Reshaping an antibody against the repressor NanR

A phenylalanine on one helix of NanR offers an antibody an oily ring to lean on, with two negatively charged glutamates close by. This site belongs to the GntR-type helix-turn-helix domain of NanR, a transcriptional repressor from Enterobacter sp. The binder was an antibody Fv, a pair of heavy and light variable domains. Nothing here was measured; every structure and every effect on binding is a prediction.

Target sequence: KKLSDMVEEELEQMIRRQEFAQGEQLPSERELMEFFNVGRPSVREALAALKRKGLVQINNGERARVSMP

Starting antibody: VH: QVQLVESGGGVVRPGRSLRLSCAASGFTFSDYGMNWVRQAPGKGLEWVAYIFSYESSKYYRDSVKGRFTISRDDSKNTLYLQMNSLRTEDTAVYYCARRPKADTIYGFGFHGMDVWGLGTTVTVSS VL: DIVMTQSPLSLSVTPGEPASISCRSSQSLLFGDNNNRLDWYLQKPGHSPQLLIYLASNRYSGVPDRFSGSGSGTEYTLKISRVEAEDVGVYYCMQIGLTSLTFGQGTKLEIK

Modelled complex:
């Protein structure tokens, strides 16, 4: 099981449980790397997967943000 | 030696404000996330707030959101808790506590609290 | 919100005898295969809390080997193989989340 899948699953569960409000920014990539103790590629892959699922928005130069449904 | 020392506690009336400080020494403060934890008289431990070491993302227990602000000044090796609109329920000893780094003997980077201060007492009463 | 429930809330033990404290979380604390986001702390009378066990089963530096942690997912146990007088205090489990941390209610350990 890939580290990026584990990060994606944890963040997805948190978003679905509304531990982040709609429109709220997630921690930065560096903060997520620190919390999960994973490399930047794993965090980026997890965030990309969440974006594909419509769960987060990623704007250039900004932290990922929980999507409005 | 790694040390955290809180200050700024006192006795205040409801609705007033206090700012707590936590002076850090013996480690590179800017590398560590930091927590505030409180303990009401005769009660258990209750996490209050957390701030990351960089980018400064902040998280709070629900009951203090909008009233308390955690902050840090890395140039002064100091953690702060600004407490506004204080209520009697906020009466407690307040501890600051350091999150261990991922590159320590703790293994993975899931962070708790490896070093604690001595606490500073906040009493909110009419 | 993750709820952490400890049992018992109070424990009276004869010196030299074992003690066991349970902690249950309302959600799994397991990350990946083996990383349970659960710490144990001891607060001795009149002192600040101190870390005992991290990631459910790892003893923090200087913690005697009579302390051990086990469990996974939603159920965790702290065991003391032979209780000593210096072990008195209140024991707390704590879950570690990205946006919040939650302590259990505490278990007071006393000597009979």
């Amino acid at each position: 099981k890939k580290l990026s899948d584990m990060v994606e699953e944890e963040l997805e569960q948190m978003i679905r449980r509304q531990e982040f409000a709609q429109g709220e920014q997630l921690p930065s990539e560096r903060e997520l790397m620190e919390f999960f103790n994973v490399g930047r590629p794993s965090v980026r892959e997890a965030l990309a997967a969440l974006k594909r699922k419509g769960l987060v928005q990623i704007n250039n130069g900004e932290r990922a943000r929980v999507s409005m449904p | 030696q790694v040390q955290l020392v809180e200050s700024g506690g006192g006795v205040v009336r409801p609705g007033r404000s206090l700012r707590l400080s936590c002076a850090a020494s013996g480690f590179t403060f800017s590398d560590y996330g930091m927590n505030w934890v409180r303990q009401a008289p005769g009660k258990g431990l209750e996490w209050v707030a957390y701030i990351f070491s960089y980018e400064s993302s902040k998280y709070y227990r629900d009951s203090v959101k909008g009233r308390f602000t955690i902050s840090r000044d890395d140039s002064k090796n100091t953690l702060y808790l600004q407490m506004n609109s204080l209520r009697t329920e906020d009466t407690a000893v307040y501890y600051c506590a350091r999150r261990p780094k991922a590159d320590t003997i703790y293994g993975f980077g899931f962070h708790g609290m490896d070093v604690w201060g001595l606490g500073t007492t906040v009493t909110v009463s009419s | 919100d993750i709820v952490m429930t400890q049992s018992p809330l109070s424990l009276s033990v004869t010196p030299g005898e074992p003690a066991s404290i349970s902690c249950r979380s309302s959600q799994s604390l397991l990350f990946g295969d083996n990383n349970n986001r659960l710490d144990w702390y001891l607060q001795k009378p009149g002192h600040s809390p101190q870390l005992l066990i991290y990631l459910a089963s790892n003893r923090y530096s200087g913690v005697p080997d009579r302390f051990s942690g086990s469990g996974s997912g939603t159920e965790y146990t702290l065991k003391i193989s032979r209780v000593e007088a210096e072990d008195v205090g209140v024991y707390y489990c704590m879950q570690i989340g990205l946006t919040s941390l939650t302590f259990g209610q505490g278990t007071k350990l006393e000597i009979k």

Numbering runs sequentially along each chain and follows no antibody scheme. Antibody residues are marked heavy or light, and all others belong to the target. In the starting model, heavy CDR2 lay against the two glutamates, Glu31 and Glu34. Both CDR3 loops met the phenylalanine, Phe35, and light CDR1 reached the helix running through Met6 and Arg17.

Variant 1. With isoleucine in place of light Phe31, predicted affinity came out about even with the starting design. The ring had rested on Met6, Val7 and Phe36, whereas isoleucine lay against Glu10. Heavy Phe108 picked up Val7, which may have offset the loss. The change was not kept.

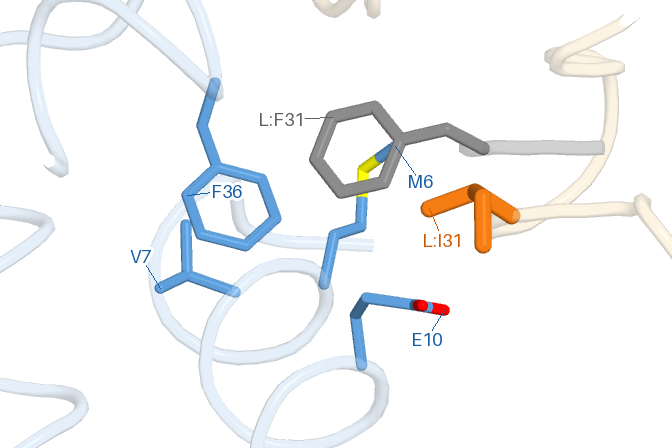
Isoleucine in place of light Phe31 near Met6, Val7, Glu10 and Phe36, with the old side chain gray, the new one orange and target residues blue. Dashes in these pictures mark polar contacts in a single prediction; the text goes by what most predictions agree on, which may be fewer bonds.

Variant 2. Introduced into the starting design, glutamine in place of heavy Tyr54 produced no net change in predicted binding. Tyrosine had leaned on Arg30 and Glu34, and glutamine found no lasting partner. A new salt bridge from heavy Glu55 to Arg63 perhaps compensated. Tyrosine stayed.

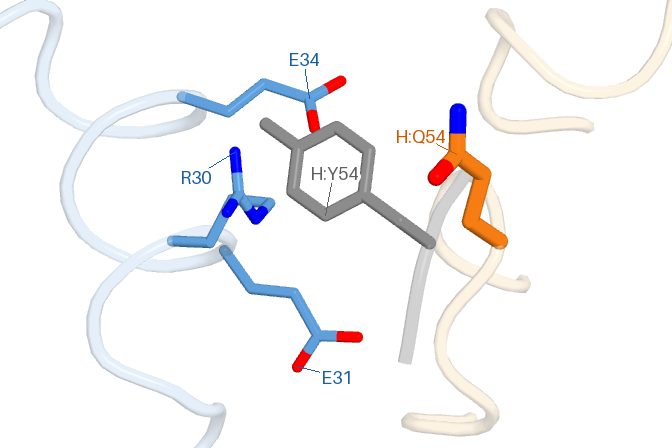
Glutamine in place of heavy Tyr54, with Arg30, Glu31 and Glu34.

Variant 3. With glutamate in place of light Thr99, computed affinity sank far below that of the starting design. This CDR3 position still touched Phe20, but now put a negative charge near Glu24, a plausible source of repulsion. Light Phe31 also lost its hold on Val7 and Phe36.

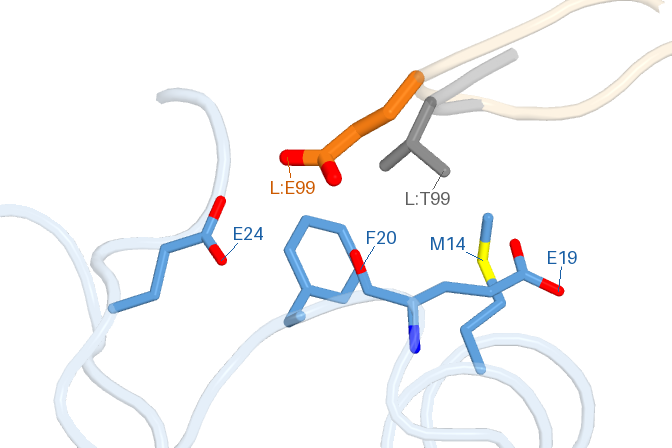
Glutamate in place of light Thr99, with Met14, Glu19, Phe20 and Glu24.

Variant 4. The verdict on threonine in place of heavy Ser57 was a predicted improvement. Threonine preserved serine's hydrogen bonds to Glu31 and Arg63, and elsewhere light Ile96 settled against Phe35. The extra methyl group may have steadied heavy CDR2 while leaving the hydroxyl available. This became the best design so far.

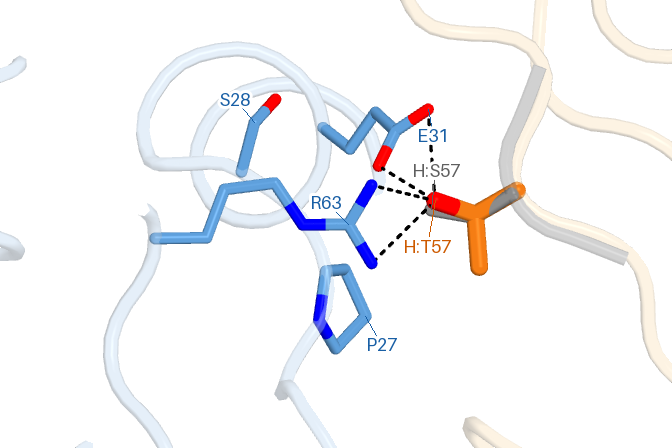
Threonine in place of heavy Ser57, with Pro27, Ser28, Glu31 and Arg63.

Variant 5. What threonine in place of light Gly32 did, basically, was reduce modelled binding. Glycine had only grazed Met6, while threonine hydrogen-bonded to the Met6 backbone and to Glu10, and touched Glu9. However, hydrogen bonds from the heavy chain to Ser28 and Asn37 disappeared, and heavy Phe52 left Phe35. The local gains seem to have cost more elsewhere.

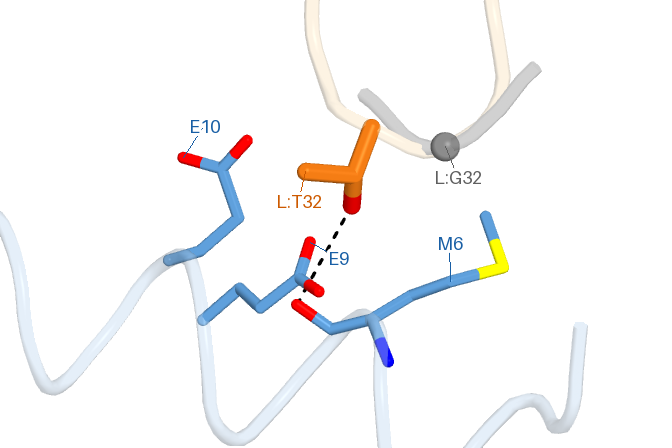
Threonine in place of light Gly32, with Met6, Glu9 and Glu10.

Variant 6. With lysine in place of heavy Phe52, the antibody was predicted to grip the target far worse. The ring had spanned Pro27, Glu31 and Phe35. Lysine kept Glu31 and formed a salt bridge with Glu34, but gave up both nonpolar partners, and the antibody shifted on the target. A matching charge was apparently no substitute for the ring's broad surface.

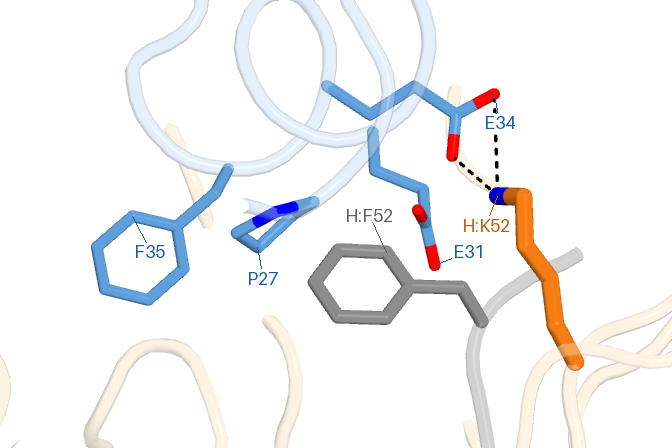
Lysine in place of heavy Phe52, with Pro27, Glu31, Glu34 and Phe35.

Variant 7. Set against the best design so far, arginine in place of heavy Tyr54 came out even in predicted affinity. Packing against Arg30 gave way to two positive charges close together. New hydrogen bonds from heavy Ser53 to Arg30 may have balanced that repulsion. Tyrosine again stayed.

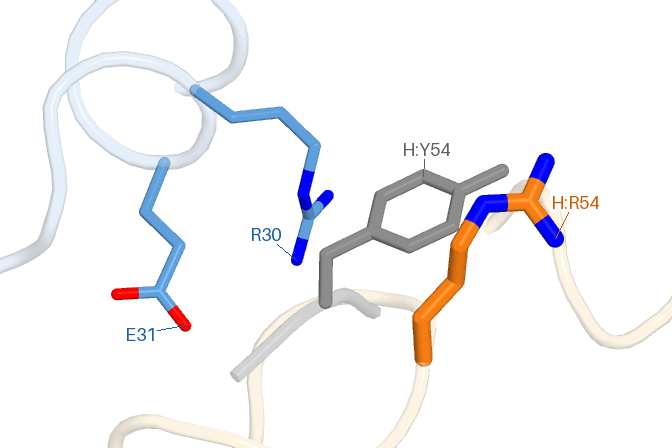
Arginine in place of heavy Tyr54, with Arg30 and Glu31.

Variant 8. Introduced together, threonine in place of heavy Phe108, isoleucine in place of heavy Phe110 and phenylalanine in place of light Arg37 produced a slight gain in predicted binding. In heavy CDR3, position 108 still only brushed Asn37, and position 110 let go of Phe35 and Phe36. Light position 37 traded a salt bridge with Glu10 for contact with Phe35. One ring may thus have taken over from another, though no single change can be credited. All three were carried forward.

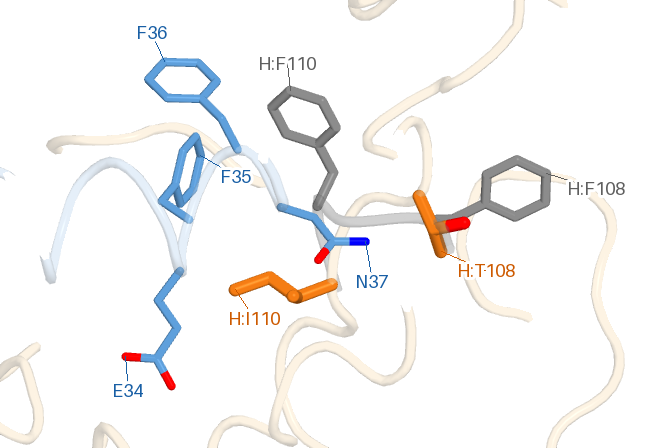
Isoleucine in place of heavy Phe110 and threonine in place of heavy Phe108, with Glu34, Phe35, Phe36 and Asn37.

Variant 9. With lysine in place of heavy Ser53, glutamine in place of heavy Tyr54 and isoleucine in place of heavy Glu55, expected affinity fell far below the best design so far. Lysine turned a hydrogen bond with Glu34 into a salt bridge, but sat near the positive Arg30. Glutamine still touched Arg30, while isoleucine lost the contacts with Ser28 and Glu31. Glutamine alone had been harmless in the starting design, so suspicion falls on the other two changes or on the combination.

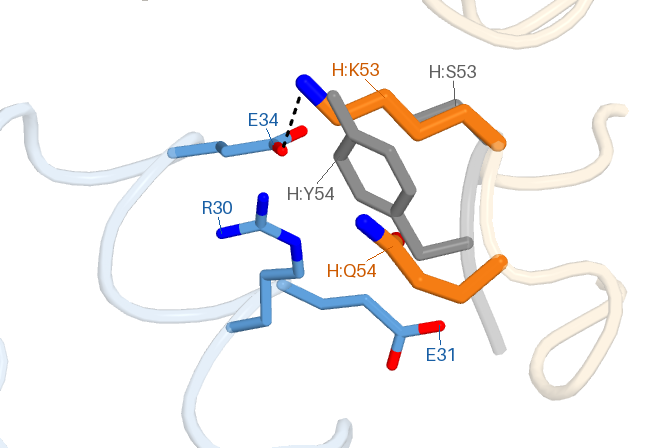
Glutamine in place of heavy Tyr54 and lysine in place of heavy Ser53, with Arg30, Glu31 and Glu34.

Variant 10. Leucine in place of light Thr99 amounted to a large predicted setback. It retained Met14 and Phe20 and added Glu19, yet heavy Glu55 and heavy Ser56 lost their backbone hydrogen bonds to Glu31. Since a charged and an oily replacement both fared badly here, the shared problem may have been their greater size or the missing hydroxyl.

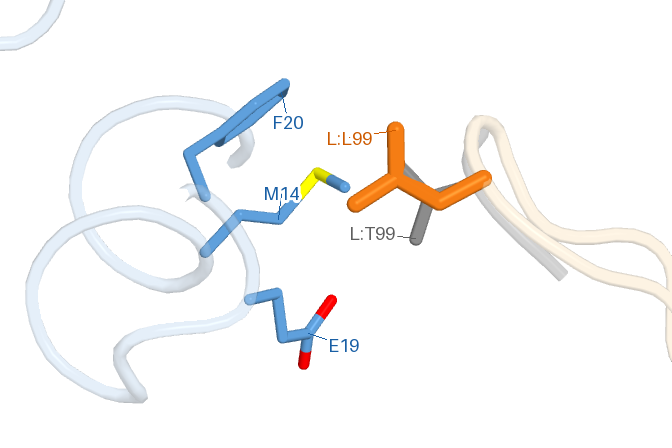
Leucine in place of light Thr99, with Met14, Glu19 and Phe20.

Variant 11. What valine in place of light Gly97 did was cut computed binding sharply. Glycine had skimmed Phe35, and valine made only faint contact with Phe35 and Glu19. Farther off, heavy Glu55 lost contacts with Ser28 and Glu31, and heavy Arg99 left Phe35. The local contacts explain little, but a branched side chain may have strained light CDR3.

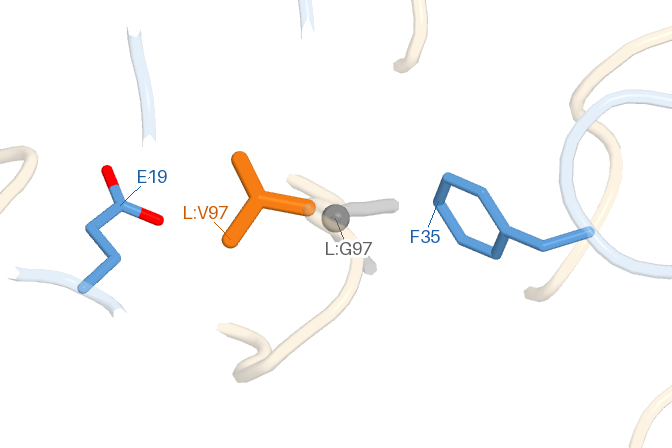
Valine in place of light Gly97, with Glu19 and Phe35.

Variant 12. With glycine in place of heavy Ser56, the modelled antibody gripped the target slightly better. The backbone hydrogen bond to Glu31 survived, as it needs no side chain. Next door, heavy Glu55 exchanged its own backbone bond to Glu31 for a salt bridge with Arg30, perhaps helped by glycine's flexibility. The change was kept.

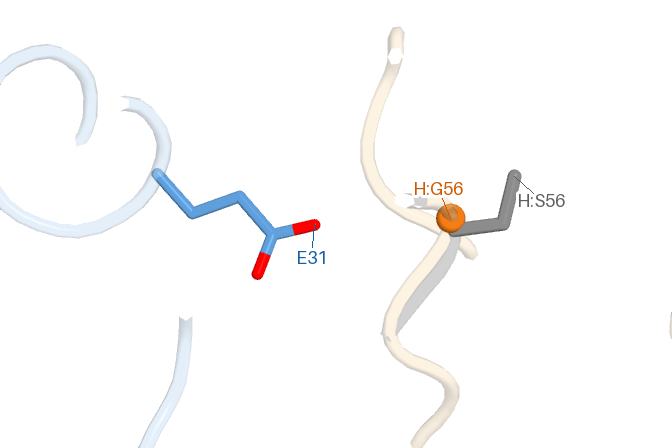
Glycine in place of heavy Ser56, with Glu31.

Variant 13. Leucine in place of heavy Asp103 came out level with the best design so far in predicted affinity. Neither residue made lasting contact with the target from this CDR3 position, which probably explains why so different a side chain mattered so little. Aspartate stayed.

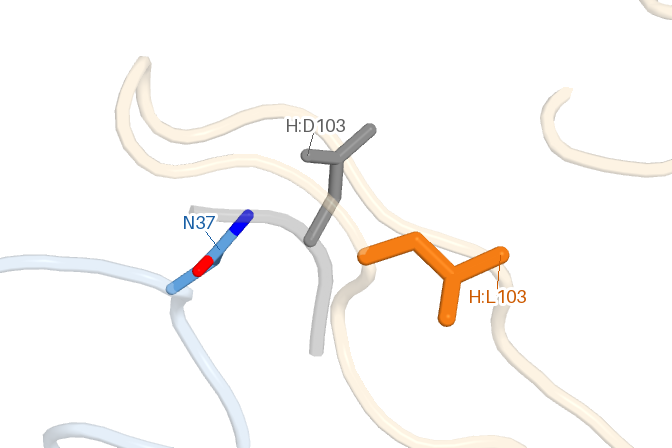
Leucine in place of heavy Asp103, with Asn37.

Variant 14. Introduced into the best design so far, serine in place of light Gly97 produced no net change in predicted binding. Like valine, it only brushed Glu19 and Phe35, but the heavy CDR2 contacts survived, suggesting room for a small side chain. Heavy Ile110 gained contact with Glu34, while light Gln27 lost a hydrogen bond to Arg17. Glycine stayed.

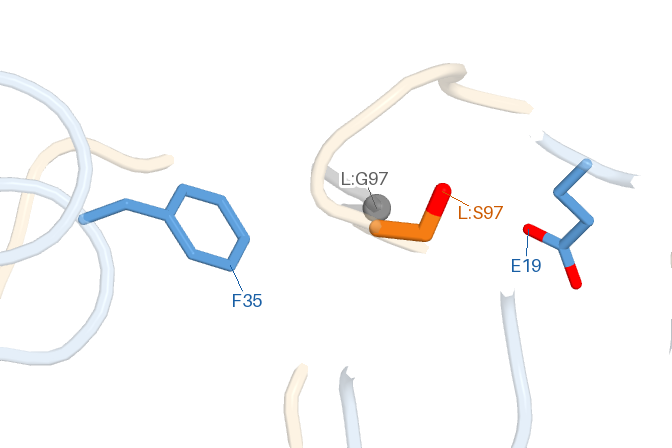
Serine in place of light Gly97, with Glu19 and Phe35.

The best design overall was variant 12, which carried five changes: heavy Gly56, heavy Thr57, heavy Thr108, heavy Ile110 and light Phe37. It was predicted to bind far better than the start, and its interface was modelled with confidence.

Final antibody: VH: QVQLVESGGGVVRPGRSLRLSCAASGFTFSDYGMNWVRQAPGKGLEWVAYIFSYEGTKYYRDSVKGRFTISRDDSKNTLYLQMNSLRTEDTAVYYCARRPKADTIYGTGIHGMDVWGLGTTVTVSS VL: DIVMTQSPLSLSVTPGEPASISCRSSQSLLFGDNNNFLDWYLQKPGHSPQLLIYLASNRYSGVPDRFSGSGSGTEYTLKISRVEAEDVGVYYCMQIGLTSLTFGQGTKLEIK

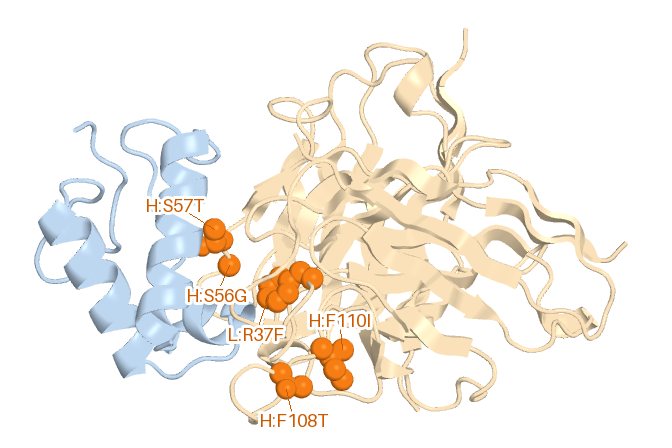
The whole final complex, with the target pale blue, the antibody pale orange and side chains that differ from the start as orange spheres.

On the polar side of the site, the predictions favor a heavy CDR2 that hydrogen-bonds to Glu31. Glycine suited heavy position 56, and threonine at heavy position 57 reached both Glu31 and Arg63. Beside them, heavy Ser53 bonded to Glu34, heavy Glu55 paired with Arg30, and heavy Phe52 supplied an aromatic face. Heavy position 54 tolerated both replacements tried alone.

On the oily side, they favor nonpolar side chains around Phe35, supplied here by light Phe37, light Ile96 and light Leu98. They also favor a compact threonine at light position 99, against Met14 and Phe20, and glycine or serine at light position 97. They argue against bulkier residues at light positions 32, 97 and 99, and against trading the heavy Phe52 ring for lysine. On this target, a new contact was often a poor bargain when heavy CDR2 lost some of its own.